A glutamine on a helix of the target, a DUF1330 domain-containing protein from a species of Aliiglaciecola, stood out in the site where a nanobody (VHH) was modelled. The binder's CDR3 loop met it through both backbone hydrogen bonds and side-chain packing. The structures and changes in binding described here were all computed, not measured.

Target sequence: MRKENKMTQQHPVHVLAQLRIEDKETFMEHYIKPLQRINSRHEVEVVSASFDIDVIEGDAHHNMTAILKFPSRQVFDAWYADDEYQPLIKIRKRLSDPKTASLICINPGMEVQQDAN

Starting nanobody: QVQLVESGGGLVQAGDSLRVSCAGSGFTFRLFSMGWFRQAPGKEREFVASISRRGSTEYADSVRGRFTISRDNAESMMYLQMNSLKPEDTAVYYCAAGNIGPGEFPREELIAYWGQGTQVTVSS

Structure prediction before any mutation:
């Protein structure tokens, strides 16, 4: 019973990356370009990615934002743990300001219809 | 392993039509923007056409109105229909693929994958 619900309840997850990148050309050449190979192995969808960010409200110190979509949390975990991605993680961290950088996984479910249990 | 394989090139007369194809394998085709470049002897490779994941197309001015790019995600194929061919269209045509965002095809230096090319020769 719960086995069927568990299997049918794999939901997409989204990942938000917010970074401050000063050396844009190095980031594109040494991180973004090779990342495409990692993404191709894991069904990663680049939903949006931009260095052109307008702050509508509040203060933001990042200048690069990307939104990625993964078919499930398990696929995100596999992508993040990919052996060929590990050197790219080091490059991303070296090129970004660690005090403002974030990578967050947005799990499903703010507006889930509640059962009357 | 990602592969892009072009086919359909050949020798034609000015004014003829020709369709070239690109078969993609080793990646989820529908998640990539696809494009065609060409390189004539002694010239730099130049952009010809692109098609986004959602089907939006762009064309170089030199081919607009004569060439049509299309894709078939179910068969993992991209096509370039070339009508009203001219001798200046003579080149090796390359398939290209990238995945850096939903609305744009990558600049040439950011393209992740290239095919081997197919020769198109248009005699006068």
């Amino acid at each position: 019973m719960r086995k069927e619900n568990k299997m049918t309840q794999q939901h997409p997850v989204h990942v938000l990356a917010q970074l401050r990148i000063e050396d844009k050309e190095t980031f594109m050449e040494h991180y973004i370009k090779p990342l495409q190979r990692i993404n191709s192995r894991h069904e990663v969808e680049v939903v949006s990615a931009s260095f052109d960010i307008d702050v509508i409200e509040g203060d933001a110190h990042h200048n690069m934002t990307a939104i990625l979509k993964f078919p499930s949390r398990q696929v995100f975990d596999a992508w993040y743990a990919d052996d060929e991605y590990q050197p790219l993680i080091k490059i991303r961290k070296r090129l970004s300001d660690p005090k403002t950088a974030s990578l967050i996984c947005i799990n499903p479910g703010m507006e889930v219809q509640q059962d009357a249990n | 392993q990602v592969q892009l394989v072009e086919s359909g090139g050949g020798l034609v007369q000015a004014g003829d039509s020709l369709r070239v194809s690109c078969a993609g394998s080793g990646f989820t085709f529908r998640l990539f923007s696809m494009g065609w470049f060409r390189q004539a002897p002694g010239k730099e490779r130049e952009f010809v056409a692109s098609i986004s994941r959602r089907g939006s197309t762009e064309y170089a001015d030199s081919v607009r109105g004569r060439f049509t790019i299309s894709r078939d995600n179910a068969e993992s194929m991209m096509y370039l229909q070339m009508n009203s061919l001219k001798p200046e269209d003579t080149a090796v045509y390359y398939c290209a693929a990238g995945n850096i965002g939903p609305g744009e095809f990558p600049r040439e230096e950011l393209i992740a994958y290239w095919g081997q090319g197919t020769q198109v020769t248009v005699s006068s």

Numbering is sequential along each chain and follows no antibody scheme. Beyond that glutamine, Q36, the target offered nonpolar M28 and I32 and acidic E25, E43 and E45. Each trial mutated the best design so far, called the parent.

## Trial 1: Positions 53, 101 and 104

The mutations R53→N, G101→F and E104→L were predicted to boost binding greatly. In CDR3, glycine had only grazed the target, whereas F101 lay against its M28, I32, A49, S50, F51 and M64. L104 also reached target M28, replacing a glutamate with no stable partner. In CDR2, position 53 gave up its salt bridge to target E45, but neighboring R54 formed one instead. Covering the largely nonpolar patch probably drove the gain, although no mutation was tested alone. All three were kept.

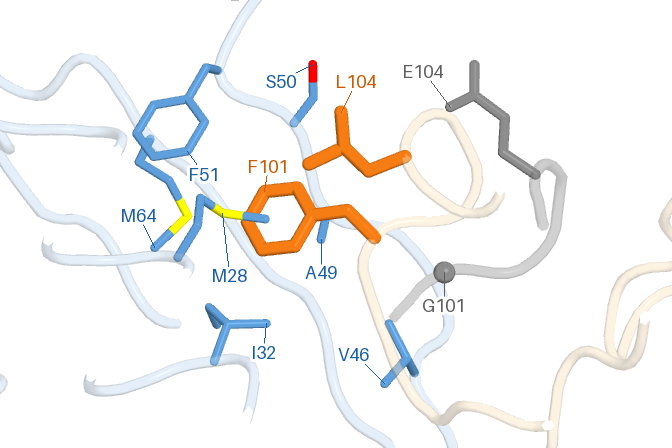
G101→F and E104→L by target M28, I32, A49 and F51, with old side chains gray, new ones orange and target residues blue. These views use one predicted model apiece and draw its polar contacts as dashes; only those that persist from model to model count as bonds in the text.

## Trial 2: Positions 54 and 99

With R54→S and N99→F, computed binding went down sharply. Serine lost the salt bridge to target E45. In CDR3, phenylalanine kept the backbone hydrogen bond to target Q36 but traded asparagine's bonds to target N39 and the V44 backbone for packing. A ring may have left those polar groups unsatisfied. The parent was retained.

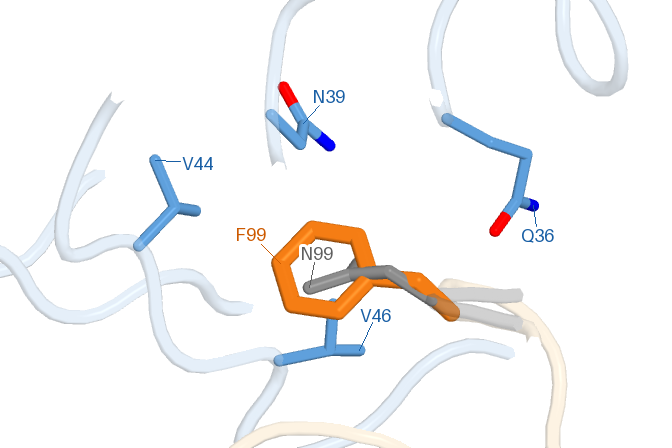
N99→F beside target Q36, N39, V44 and V46.

## Trial 3: Positions 101 and 104

The pair F101→Y and L104→T came out behind in the prediction. Y101 reached only M28 and A49 of the target's nonpolar patch, and T104 lost its hold on M28. Both mutations introduced hydroxyl groups, which probably suited this surface less well than plain hydrocarbon. Neither was kept.

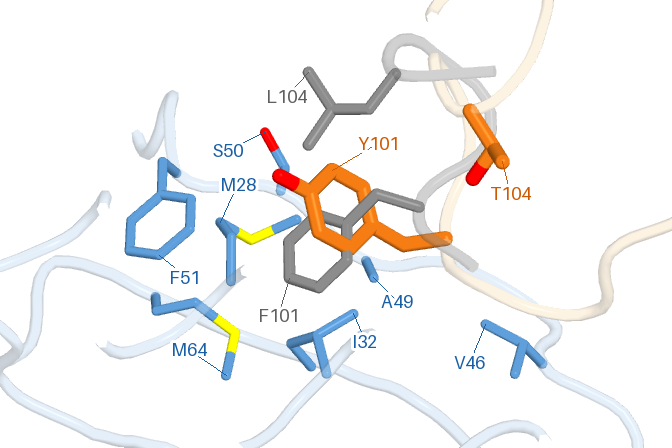
F101→Y and L104→T near target M28, I32, A49 and F51.

## Trial 4: Positions 32 and 102

For F32→N and P102→M, the predicted effect was strongly negative, and both were discarded. In CDR1, the small asparagine lost the ring's contact with target S40, while binder T28 parted from target E43. In CDR3, proline had brushed target A49, but methionine found no lasting partner. Losing the ring, the proline's rigidity or both may have loosened the loops.

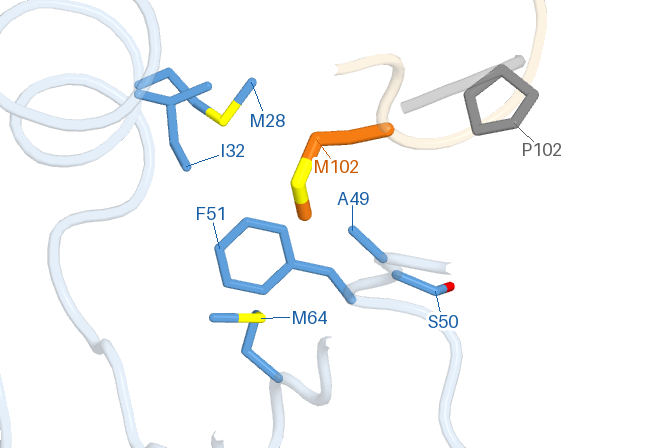
P102→M near target M28, A49 and F51, with the old binder laid onto the new pose.

## Trial 5: Positions 99 and 109

Combining N99→F with E109→R was predicted to diminish binding. R109 in CDR3 added a salt bridge to target E29, but F99 again forfeited the hydrogen bonds to target N39 and V44, and binder Y113 left target S40. The new charge pair and broader packing apparently could not repay these losses, and the parent stayed.

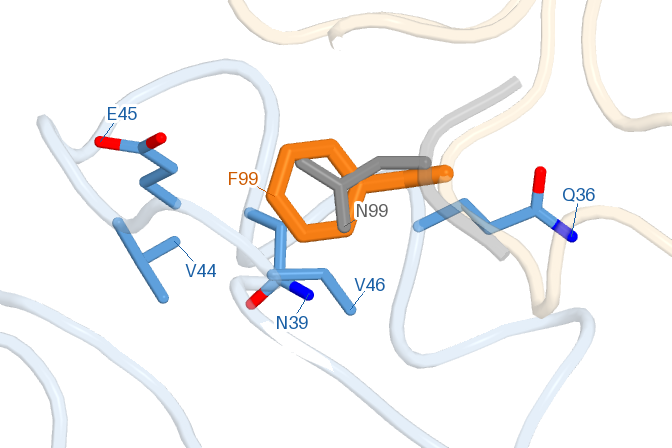
N99→F among target Q36, N39, V44, E45 and V46.

## Trial 6: Positions 31 and 107

The variant carrying L31→K and R107→Y came out far behind in the prediction and was dropped. In the parent, L31 of CDR1 rested against target E43 and E45, and R107 of CDR3 formed a salt bridge with target E25. The variant could not be placed reliably on the target, so no new contacts explained the result. Removing the charge opposite E25 was one plausible cause.

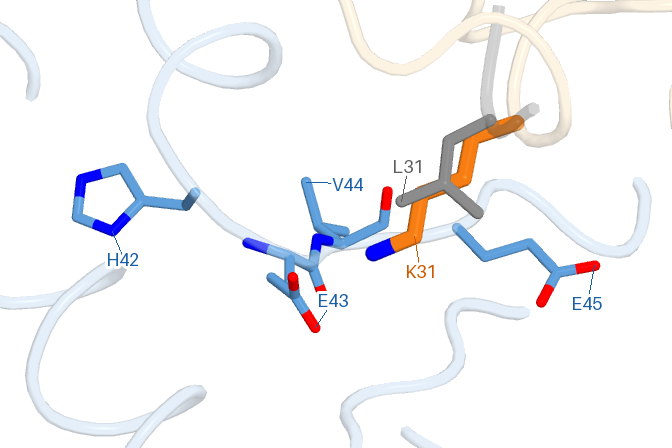
L31→K with target H42, E43, V44 and E45.

## Trial 7: Positions 32 and 104

After F32→W and L104→W, computed binding went up. Binder W32 kept the contact with target S40 and extended to Q36, while W104 kept target M28 and added A49. The broad indole rings probably covered more surface, even though binder I100 and F101 slipped off target I32. Their separate shares were unknown, and both entered the new parent.

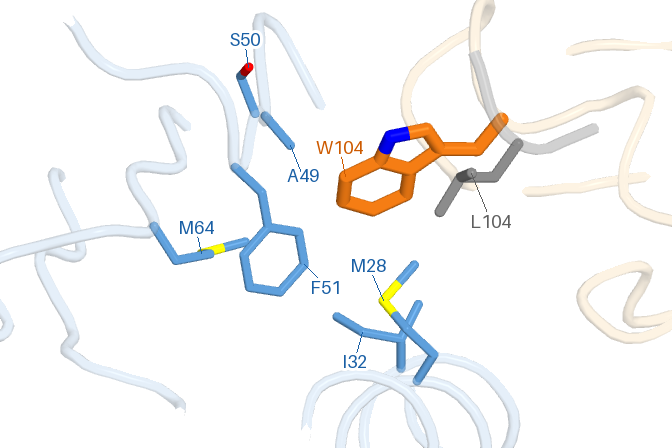
L104→W near target M28, I32, A49 and F51.

## Trial 8: Positions 53 and 98

Introducing N53→R and G98→A left predicted binding essentially unchanged. Where N53 had hydrogen-bonded to target E45, arginine made a salt bridge and also bonded to the backbone of target V46 and V47. A98 in CDR3, like glycine, only skimmed target Q36. Binder N99 lost packing against target Q36 and N39, perhaps offsetting the gains. The parent was kept.

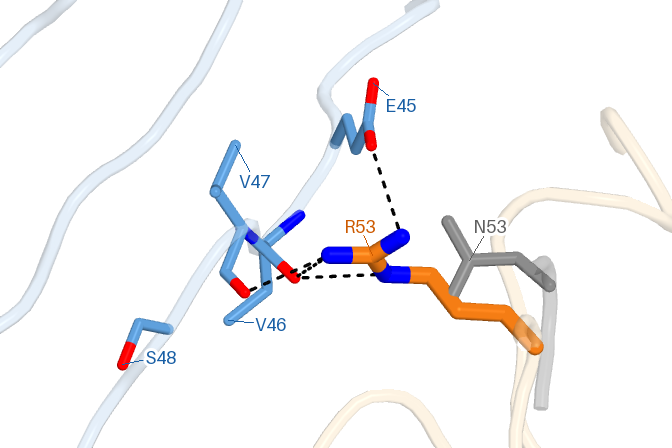
N53→R alongside target E45, V46, V47 and S48.

## Trial 9: Positions 31, 99 and 109

Together, L31→Y, N99→Q and E109→F came out about level in the prediction and were not adopted. Y31 added contact with target V44, and Q99 preserved the hydrogen bonds to target N39 and V44, suggesting that either amide could serve. F109 removed a negative charge near target E25 while keeping its backbone bond to target K33. Against this, binder R54 lost its salt bridge to target E45.

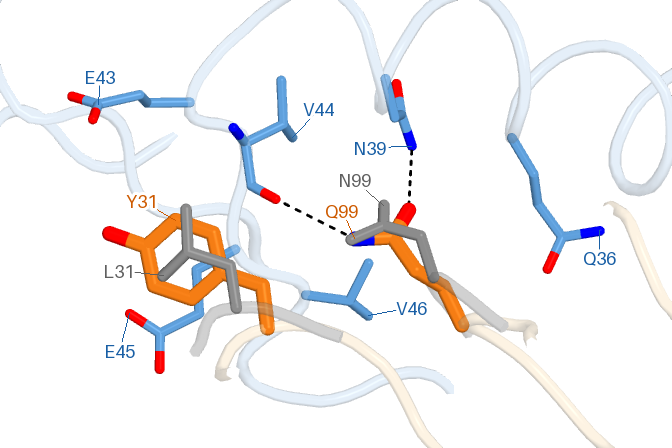
N99→Q and L31→Y by target Q36, N39, E43, V44 and E45.

## Trial 10: Positions 54 and 101

The mutations R54→S and F101→A had a positive predicted effect and were carried forward. Serine surrendered the salt bridge to target E45. In this parent, F101 touched only target S48 and A49; alanine retained A49, and binder W104 newly reached target I32. Removing one ring may have let the other settle onto the nonpolar patch. The result also pointed to N99→F as the likelier liability in trial 2, though the parents differed.

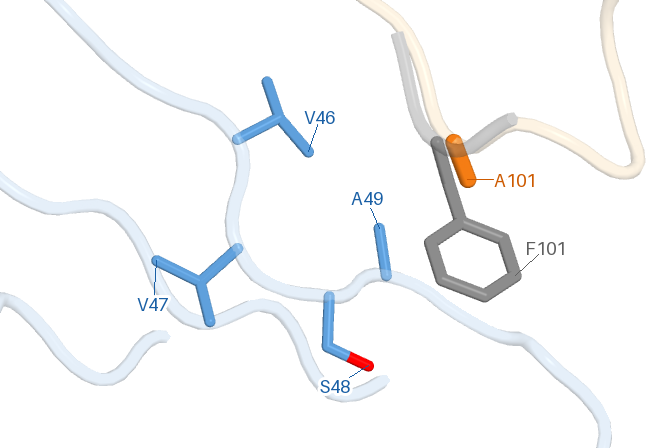
F101→A beside target V46, V47, S48 and A49.

## Trial 11: Positions 110 and 112

With L110→H and A112→G in CDR3, computed binding hardly moved. Histidine reproduced leucine's packing against target M28 and its backbone bond to target Q36. Glycine exchanged alanine's contact with Q36 for a backbone hydrogen bond. These seemed roughly even trades, and the parent remained.

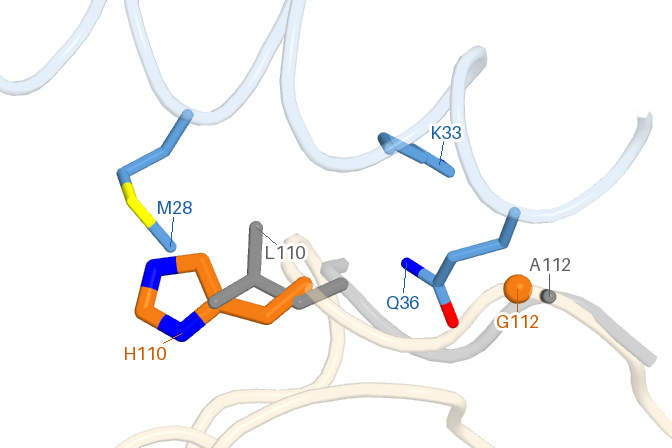
L110→H and A112→G near target M28, K33 and Q36.

## Trial 12: Positions 98 and 110

The combination of G98→T and L110→V was predicted to diminish binding and was set aside. Threonine gained a hydrogen bond to target Q36, but the shorter valine no longer reached target M28. Binder W104 also lost target I32, and binder N53 and N99 lost bonds to target E45 and V44, respectively. Too little reach at 110 or crowding at 98 could have been responsible.

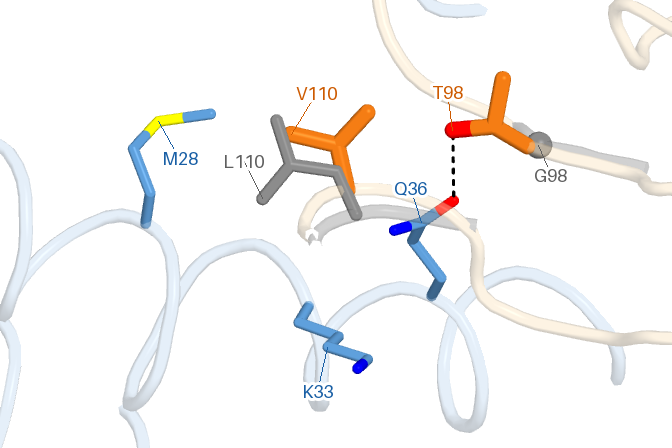
L110→V and G98→T near target M28, K33 and Q36.

## Trial 13: Positions 31, 98 and 107

The set L31→F, G98→D and R107→M sent computed binding steeply down, leaving the parent in place. F31 added contact with target V44, but uncharged M107 lost the salt bridge to target E25. D98 pressed against target Q36, while binder W32 and N99 lost their contacts there. The lost charge pair and the disturbance around Q36 were both likely contributors.

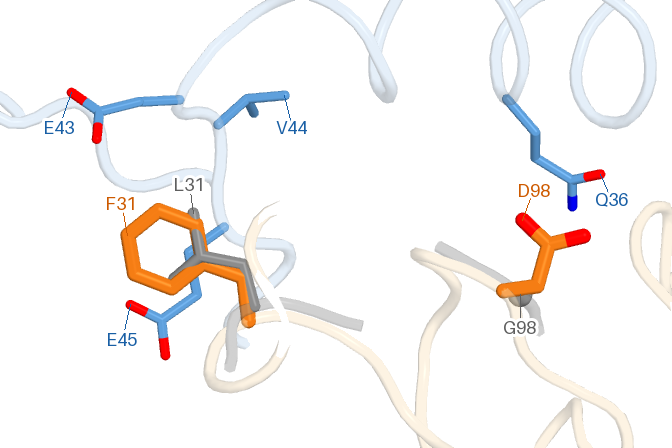
L31→F and G98→D with target Q36, E43, V44 and E45.

## Trial 14: Positions 99 and 107

For N99→F with R107→K, the predicted effect was heavily negative, and neither was retained. No dependable model of the complex emerged. Phenylalanine lacked the amide that had bonded to target N39 and V44, while lysine kept the charge opposite target E25 but not arginine's forked hydrogen-bonding group. Given the earlier results with F99, lysine itself could not be judged.

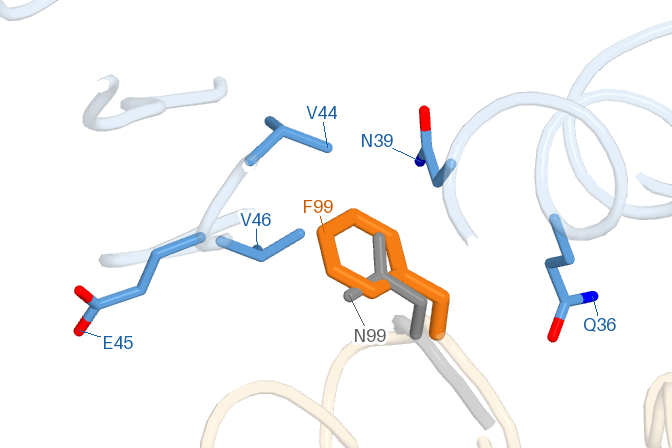
N99→F with target Q36, N39, V44, E45 and V46.

## Trial 15: Positions 107 and 113

The double mutation R107→L and Y113→L came out behind in the prediction and was not kept. L107 could not pair with target E25. At the end of CDR3, L113 touched target R37 but lost tyrosine's packing and hydrogen bond with target S40. Both sites probably preferred a polar partner.

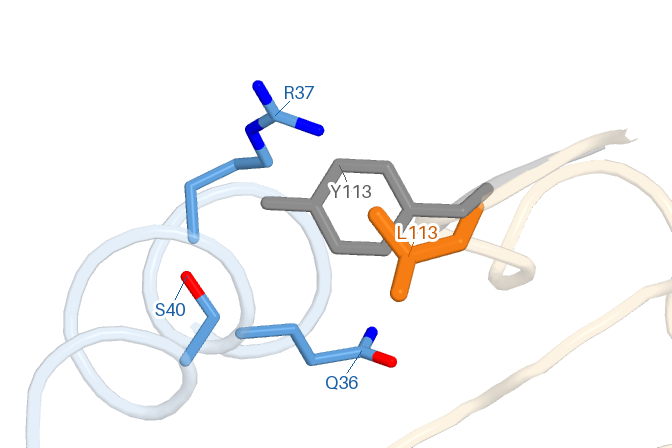
Y113→L beside target Q36, R37 and S40.

## The resulting design and its interface

The best design overall came from trial 10 and finished far ahead of the start in the prediction. It carried F32→W, R53→N, R54→S, G101→A and E104→W, and its interface was modelled with confidence.

Final nanobody: QVQLVESGGGLVQAGDSLRVSCAGSGFTFRLWSMGWFRQAPGKEREFVASISNSGSTEYADSVRGRFTISRDNAESMMYLQMNSLKPEDTAVYYCAAGNIAPGWFPREELIAYWGQGTQVTVSS

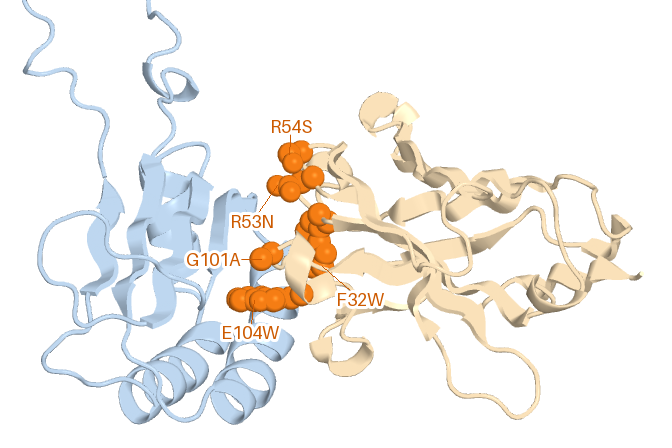
The final complex, with the target pale blue, the binder pale orange and side chains that differ from the start as orange spheres.

Although mutations were always tested in groups, the predictions favored a binder that covered the target's nonpolar patch while satisfying the polar groups nearby. The patch of M28, I32, A49 and F51 was best served by tryptophan at binder position 104 with a small residue at 101. Leucine or histidine at 110 also reached M28. Around target Q36, N39 and S40, the favored binder had an aromatic ring at 32, an amide at 99, tyrosine at 113 and backbone hydrogen bonds from 99 and 110. Arginine at 107 paired with target E25, whereas target E45 was adequately met by binder L31 and N53 without a salt bridge.

The predictions disfavored combinations that put phenylalanine at binder position 99, replaced R107, enlarged 98 beyond alanine, shortened 110 to valine, removed the rings at 32 or 113, or brought hydroxyl groups to 101 and 104.